Tuning a minibinder against an IS200-like transposase domain

The target is a transposase IS200-like domain-containing protein from Ignavibacteria. Its binding site spans strands, loops and a helical region, mixing aromatic side chains with polar and charged ones.

Target sequence: MYNQKQHHRRSIRLGEYDYSIPNWYYVTICTKNFKCWFGEIKNSKVIHNELGKTTVRYFNGIPEHFKNTELDYFVVMPNHVHGIIIIGDDVGTLDRVSLQEGEFGKMVKNSLSIIINQYKGSVTRFARQNGYPGFTWQSRFYEHIIRNDNDLFRIRTYIENNPLKWEIDEYYNTE

Starting 81-residue binder: MSIKAFKRFLRDAIKKLEGRDEELRQMVKFLYHRLELDVENGIFGALRFYYEVLKENKKMREILEGFDIDEFLKELREAEE

Co-folded model of the target and the binder:
């Protein structure tokens, strides 16, 4: 787990930070039908099996494959992955005057789709080769553009607390 | 439909599915858990995503029949404000 690097690279920026350059994406990627392929929760912590550990390792590997990316917080839960991916602006070294805001956002979002699809494919390939032949992802993924510091704080807290909140006893959740 | 009414509906579906269709039961439990966590943290867009991918399953579409996710999310946002 590369938590120390992620924590060191986080910063709360004072004043108005322009999250549109680079773009900070919160993503959620789910297993097919939310089956718990990656492990289980024990004592409010995720206990990963081999596929789960590989899923963590491959997420950490995204910046090695996509040099214009950085990672913030992420977690691999038994049946889904939450993460913050920061996509650097290779387009920003080009003529931005010719791009409308919507066109720029579409270009960066397409890059995110490529990153996520390659990540999903790598995990699936590992699963097929290593005793998880039925493993599949749910189609599509959720993405949310982080636009300000309060949004970032809320999402970081959500990711950090995901393992703890997994064990809420639904049998005692009355009206 | 209120969030309390929807949570009660999902909880009842979870109990009805026990011992009958465990895969479907887990899908409903996932949605139930996400309602609590995502509403608590204001991440309403993810709820739409979960709703839509769950409806790709025919049995889940039957469970969710008549539920209007757009109206539900609108009510959640108005209550937050």
């Amino acid at each position: 787990m590369y938590n120390q690097k992620q924590h060191h690279r986080r910063s709360i920026r004072l004043g108005e930070y322009d999250y549109s350059i680079p773009n900070w994406y919160y993503v959620t990627i789910c297993t097919k039908n939310f089956k718990c392929w990656f492990g289980e929760i024990k004592n409010s912590k995720v206990i990963h099996n081999e596929l789960g550990k590989t899923t963590v390792r491959y997420f950490n590997g995204i910046p090695e494959h996509f040099k214009n990316t950085e990672l913030d917080y992420f977690v691999v839960m038994p049946n889904h992955v939450h993460g913050i991916i920061i996509i650097g602006d290779d387009v920003g070294t080009l003529d931005r005057v010719s791009l409308q805001e919507g066109e720029f956002g579409k270009m960066v979002k397409n890059s995110l789709s490529i990153i996520i699809n390659q990540y999903k494919g790598s995990v699936t390939r590992f699963a097929r080769q290593n005793g998880y032949p039925g493993f599949t992802w749910q189609s599509r993924f959720y993405e949310h553009i982080i636009r300000n510091d309060n949004d970032l704080f809320r999402i970081r807290t959500y990711i950090e607390n995901n393992p703890l909140k997994w064990e809420i006893d639904e049998y005692y959740n009355t009206e | 439909m209120s969030i309390k009414a929807f949570k009660r509906f999902l909880r009842d579906a979870i109990k009805k599915l026990e011992g009958r269709d465990e895969e479907l039961r887990q899908m409903v439990k996932f949605l139930y858990h996400r309602l609590e966590l995502d509403v608590e943290n204001g991440i309403f867009g993810a709820l739409r995503f979960y709703y839509e991918v769950l409806k790709e399953n025919k049995k889940m579409r039957e469970i969710l029949e008549g539920f209007d996710i757009d109206e539900f999310l609108k009510e959640l946002r108005e209550a937050e404000e």

The structures here are modeled, so read every effect on binding as a prediction, not a measurement.

At the start, the binder's second helix runs past target Asn33, His80, Tyr158 and Lys165, while its third meets target Phe34, Arg140 and Tyr142. Each round makes substitutions in the working design, meaning the best binder so far.

1. Here p.Ala46Glu raises predicted binding. On the binder's third helix, Ala46 only rests against target Tyr142. Glutamate keeps that contact and hydrogen-bonds to target Tyr26, Thr28, His82 and Tyr158, while binder Arg34 gives up its bond to that histidine. The carboxylate probably satisfies polar groups that a methyl cannot. The substitution is kept.

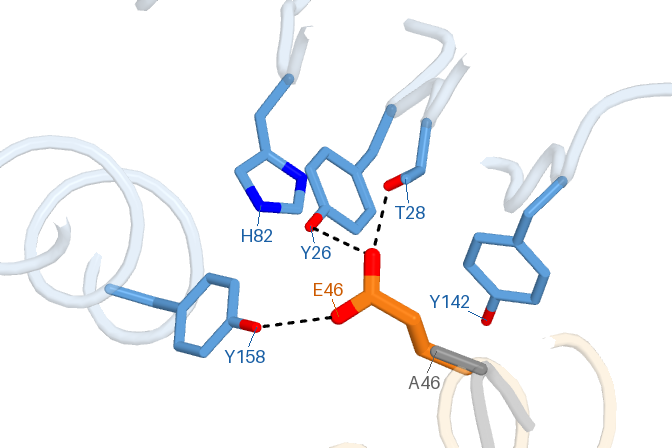
Binder p.Ala46Glu, old side chain gray and new orange, with target Tyr26, Thr28, His82, Tyr142 and Tyr158 in blue. These views use one predicted model apiece and draw its polar contacts as dashes; the text counts only contacts that most of the models share.

2. For p.Val53Asn, the computed binding outlook is likely neutral. Both side chains sit against target Phe34 and Gln138 from the third helix, and the amide adds no hydrogen bond. Their similar size may explain the tolerance. Valine stays.

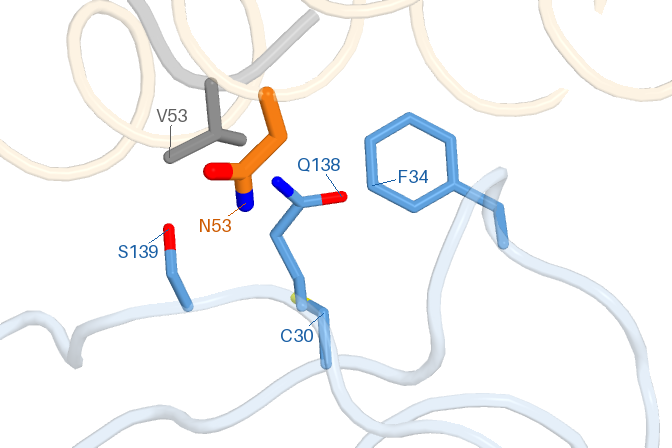
Binder p.Val53Asn with target Cys30, Phe34, Gln138 and Ser139.

3. Per the model, binding after p.Phe49Met moves sharply downward from the working design. The binder's third-helix ring lies across target Arg140, Phe141 and Tyr142, whereas methionine reaches only the tyrosine. A thin, flexible chain seems a poor replacement for a broad aromatic face, and phenylalanine remains.

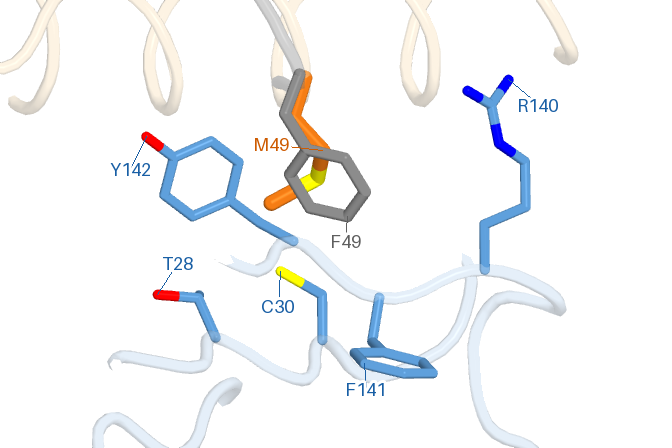
Binder p.Phe49Met with target Arg140, Phe141 and Tyr142.

4. With p.His33Ser + p.Ile43Leu in place, the modeled binder plausibly binds better. On the second helix, serine drops histidine's contact with target Asp169. In the following loop, leucine leans on target Tyr158 as isoleucine did. Binder Glu46 also loses its bond to target His82. These contacts do not explain the gain, and neither substitution can be credited alone. Both carry forward.

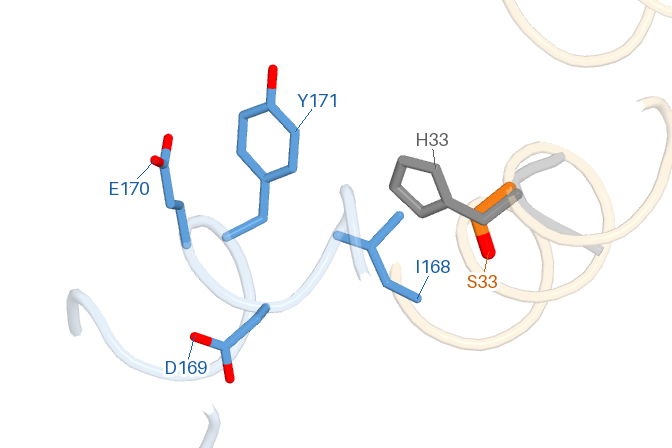
Binder p.His33Ser with target Ile168, Asp169, Glu170 and Tyr171.

5. Here p.Leu43Asp + p.Glu56Ala greatly lowers predicted binding. The loop aspartate leaves target Tyr158 and only grazes target His144, while alanine removes the third helix's salt bridge to target Arg140. The binder shifts, losing hydrogen bonds from its Arg34 and Asp38 to target Asn162 and Tyr158, respectively. Lost hydrophobic contact, lost charge pairing or both could be responsible. The pair is discarded.

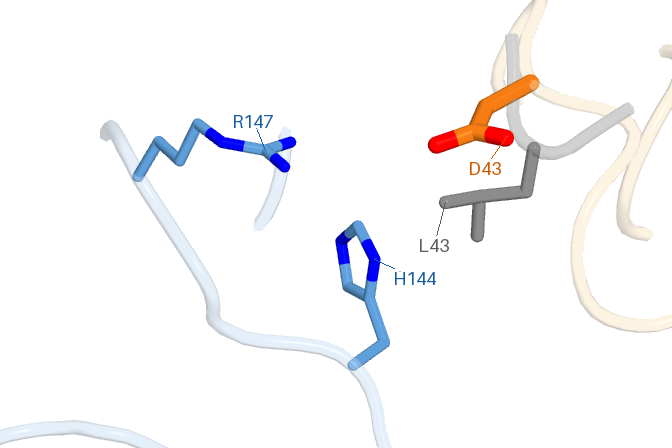
Binder p.Leu43Asp with target His144 and Arg147, the old binder overlaid on the new pose.

6. The predicted outlook for p.Phe6Leu + p.Gln26Asn is likely neutral. Binder position 6, in the first helix, has no lasting target contact either way. Shortening Gln26 in the second helix removes just a glancing touch on target Glu175, so little appears to be at stake. Neither is kept.

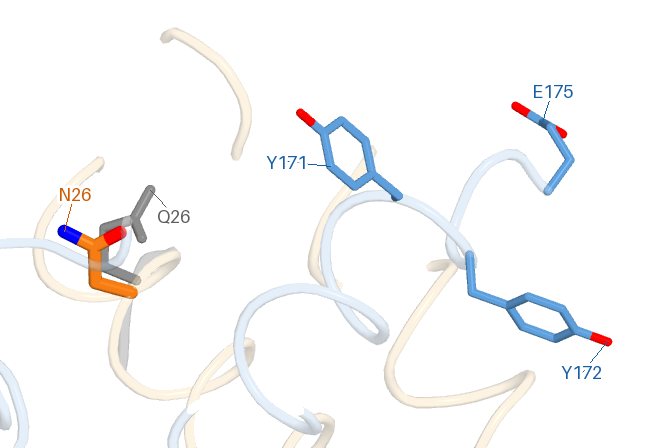
Binder p.Gln26Asn with target Tyr171, Tyr172 and Glu175.

7. Modeled binding after p.Gln26Tyr + p.Met27Arg moves neither up nor down appreciably. On the second helix, tyrosine settles against target Ile168 and arginine hydrogen-bonds to target Asn33. Binder Glu23 loses its own bond to that asparagine, so one bond may simply replace another. The working design is unchanged.

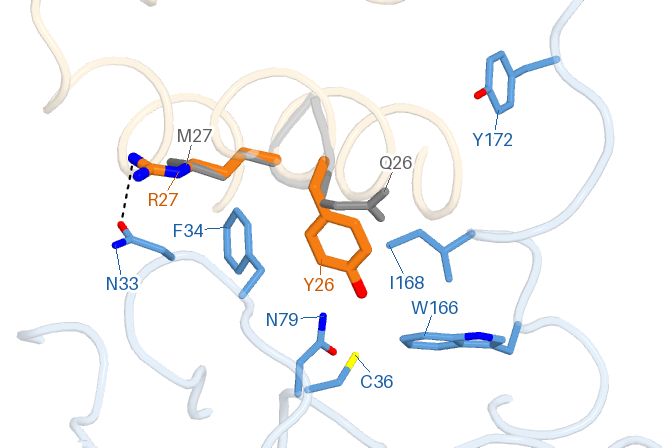
Binder p.Gln26Tyr + p.Met27Arg with target Asn33, Phe34, Ile168 and Tyr172.

8. With p.Phe49Glu in place, the binder is expected to bind worse. Glutamate forms a salt bridge with target Arg140 and still touches target Tyr142, but contact with target Phe141 goes. The pose moves, and binder Glu56 loses its bridge to the same arginine. Apparently the ring is sacrificed merely to exchange one ion pair for another. Phenylalanine stays.

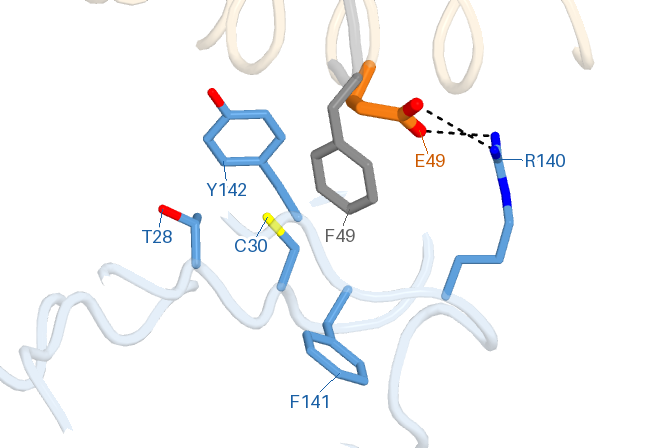
Binder p.Phe49Glu with target Arg140, Phe141 and Tyr142.

9. Here p.Phe30Leu + p.Leu37Ile lowers computed binding steeply. Binder Phe30, on the second helix, nestles among target Phe34, Asn79 and His80, and leucine retains only the first. Further along, isoleucine preserves the contacts with target Tyr158 and Lys165. That makes the missing ring a suspect, although this round does not isolate it. Both are dropped.

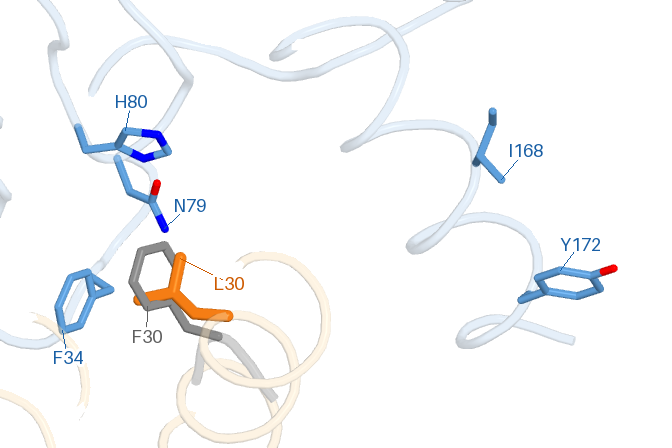
Binder p.Phe30Leu with target Phe34, Asn79 and His80.

10. For p.Lys29Gln, the modeled outlook is likely neutral. The second-helix lysine only brushes target Tyr171, and glutamine instead rests on target Asp169. This looks like an even trade of minor contacts, and lysine is retained.

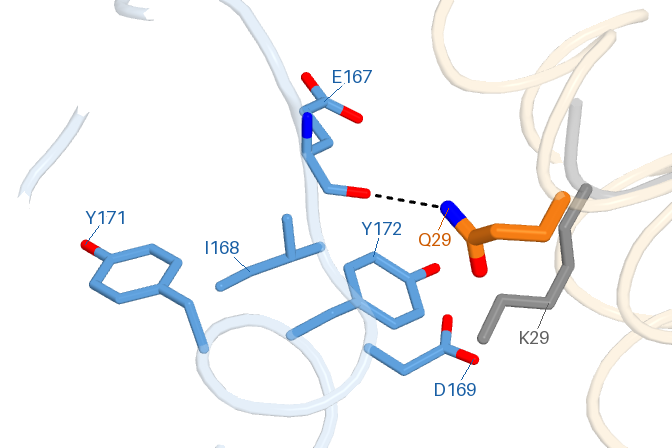
Binder p.Lys29Gln with target Ile168, Asp169 and Tyr171.

11. Per the model, binding after p.Asn57His stays about level. In the loop after the binder's third helix, histidine turns a faint touch on target Asn33 into a hydrogen bond. Such a bond may gain little when water can serve the same groups. It is not adopted.

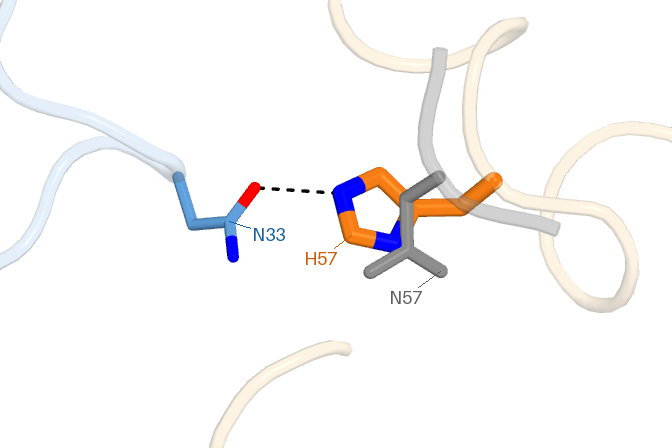
Binder p.Asn57His with target Asn33.

12. With p.Met27Gln + p.Leu37Val, the modeled binder plausibly binds about the same. On the second helix, glutamine keeps contact with target Asn33 and adds target Phe34, while valine still reaches target Tyr158 and Lys165. Binder Glu46 regains its bond to target His82 without evident net benefit. Neither substitution carries forward.

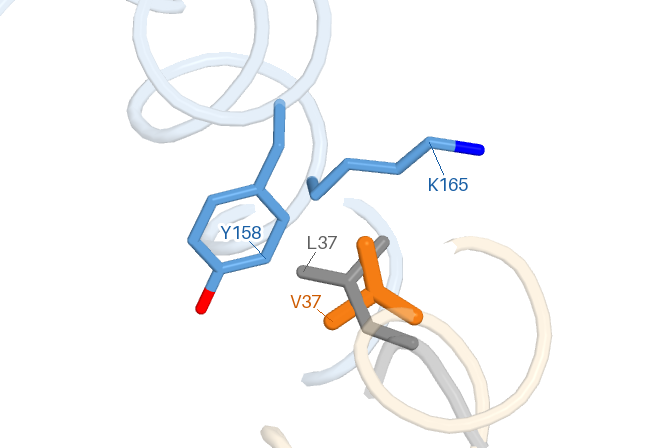
Binder p.Leu37Val with target Tyr158 and Lys165.

13. Here p.Phe30Ile + p.Phe49Val severely lowers predicted binding. Smaller, beta-branched residues replace the rings facing target Phe34, Asn79 and His80 from one helix and target Arg140 to Tyr142 from the other. The binder can no longer be placed reliably, so its new contacts are unknown. Lost aromatic surface and poorer helix formation could both contribute. The rings stay.

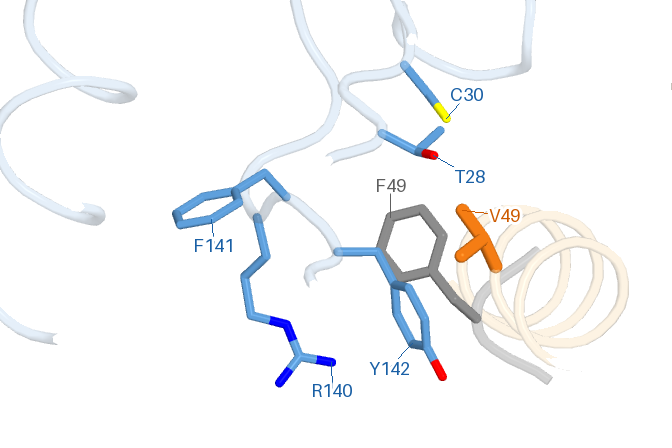
Binder p.Phe49Val with target Arg140, Phe141 and Tyr142.

14. The computed outlook for p.Glu23Trp + p.Lys29Arg is likely negative. On the second helix, tryptophan exchanges a hydrogen bond to target Asn33 for contact with target Lys35. Arginine replaces a light touch on target Tyr171 with a salt bridge to target Glu170, and binder Glu52 pairs with target Arg140. The contacts leave the decline unexplained, since round 7 tolerates losing the same hydrogen bond. The pair is set aside.

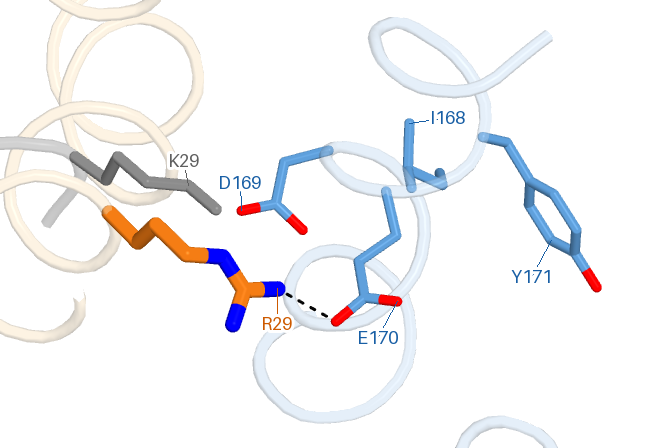
Binder p.Lys29Arg with target Asp169, Glu170 and Tyr171.

15. Predicted binding after p.Glu23Leu + p.Asn57His hardly moves. Leucine lies against target Asn33 in place of glutamate's hydrogen bond, and the loop histidine now only skims that residue. This again suggests that the bond is dispensable. The working design stands.

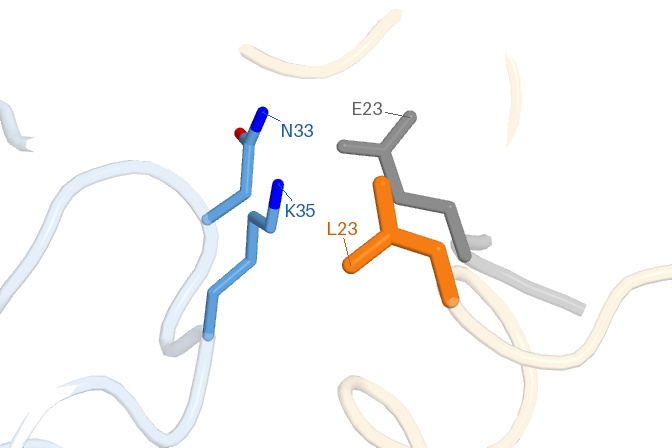
Binder p.Glu23Leu with target Asn33 and Lys35.

16. With p.Leu37Phe + p.Asp38Met in place, the binder is expected to bind better. On the second helix, phenylalanine keeps target Tyr158 and Lys165 and extends to target Asn161 and Asn162. Methionine trades a hydrogen bond to that tyrosine for nonpolar contact. Binder Arg25 and Phe30 also pick up target Tyr172 and Trp166, respectively, though some third-helix packing is lost. Broader coverage of the target's helical region may explain the gain, which belongs to the pair. Both are kept.

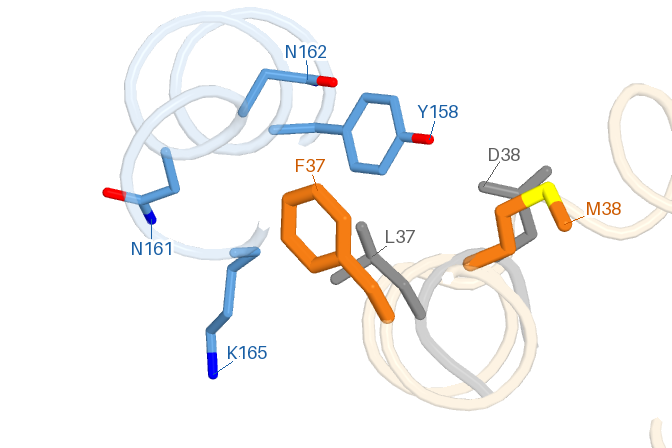
Binder p.Leu37Phe + p.Asp38Met with target Tyr158, Asn161, Asn162 and Lys165.

17. Here p.Val53Asn, on the updated working design, lowers predicted binding. Asparagine retains target Phe34 and Gln138 and adds a hydrogen bond to the latter, but binder Ile14 and Arg25 both lose hold of target Tyr172. Because the same substitution is neutral in round 2, its cost probably depends on how the rest of the binder sits. Valine remains.

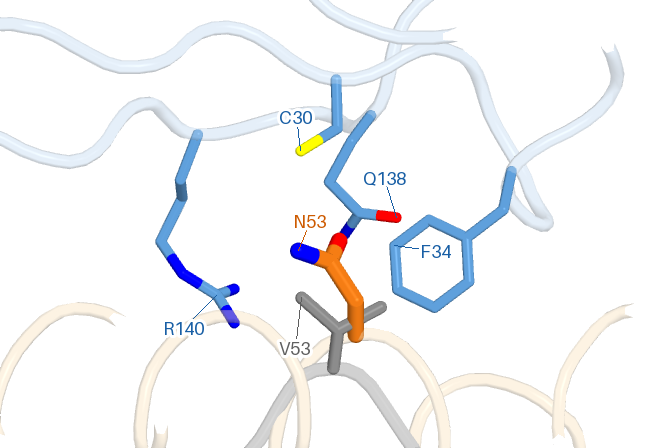
Binder p.Val53Asn with target Cys30, Phe34, Gln138 and Arg140.

The best design comes from round 16 and carries p.His33Ser + p.Leu37Phe + p.Asp38Met + p.Ile43Leu + p.Ala46Glu. Its interface is modeled with confidence, and it is predicted to bind far better than the start.

Final sequence: MSIKAFKRFLRDAIKKLEGRDEELRQMVKFLYSRLEFMVENGLFGELRFYYEVLKENKKMREILEGFDIDEFLKELREAEE

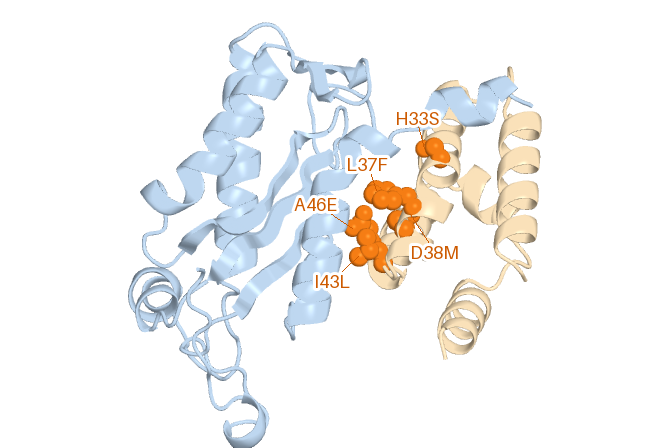
The whole final complex, with the target pale blue, the binder pale orange and side chains that differ from the start as orange spheres.

For this target, the predictions favor aromatic rings at binder positions 30 and 49, the first against target Phe34, Asn79 and His80, the second across target Arg140, Phe141 and Tyr142. They also favor glutamate at binder position 46, bonding to the hydroxyls of target Tyr26, Thr28 and Tyr158. Around target Tyr158 they prefer hydrophobic company from binder Phe37, Met38 and Leu43, although that evidence comes from paired substitutions. Binder Val53 and the salt bridge from binder Glu56 to target Arg140 look worth retaining.

The predictions argue against shrinking the rings at binder positions 30 and 49, and against combining a charge at position 43 with loss of the acid at 56. Extra polar contacts near target Asn33 or Glu170 show no predicted payoff in the variants tried, so a new hydrogen bond or salt bridge is not by itself a reason to keep a substitution.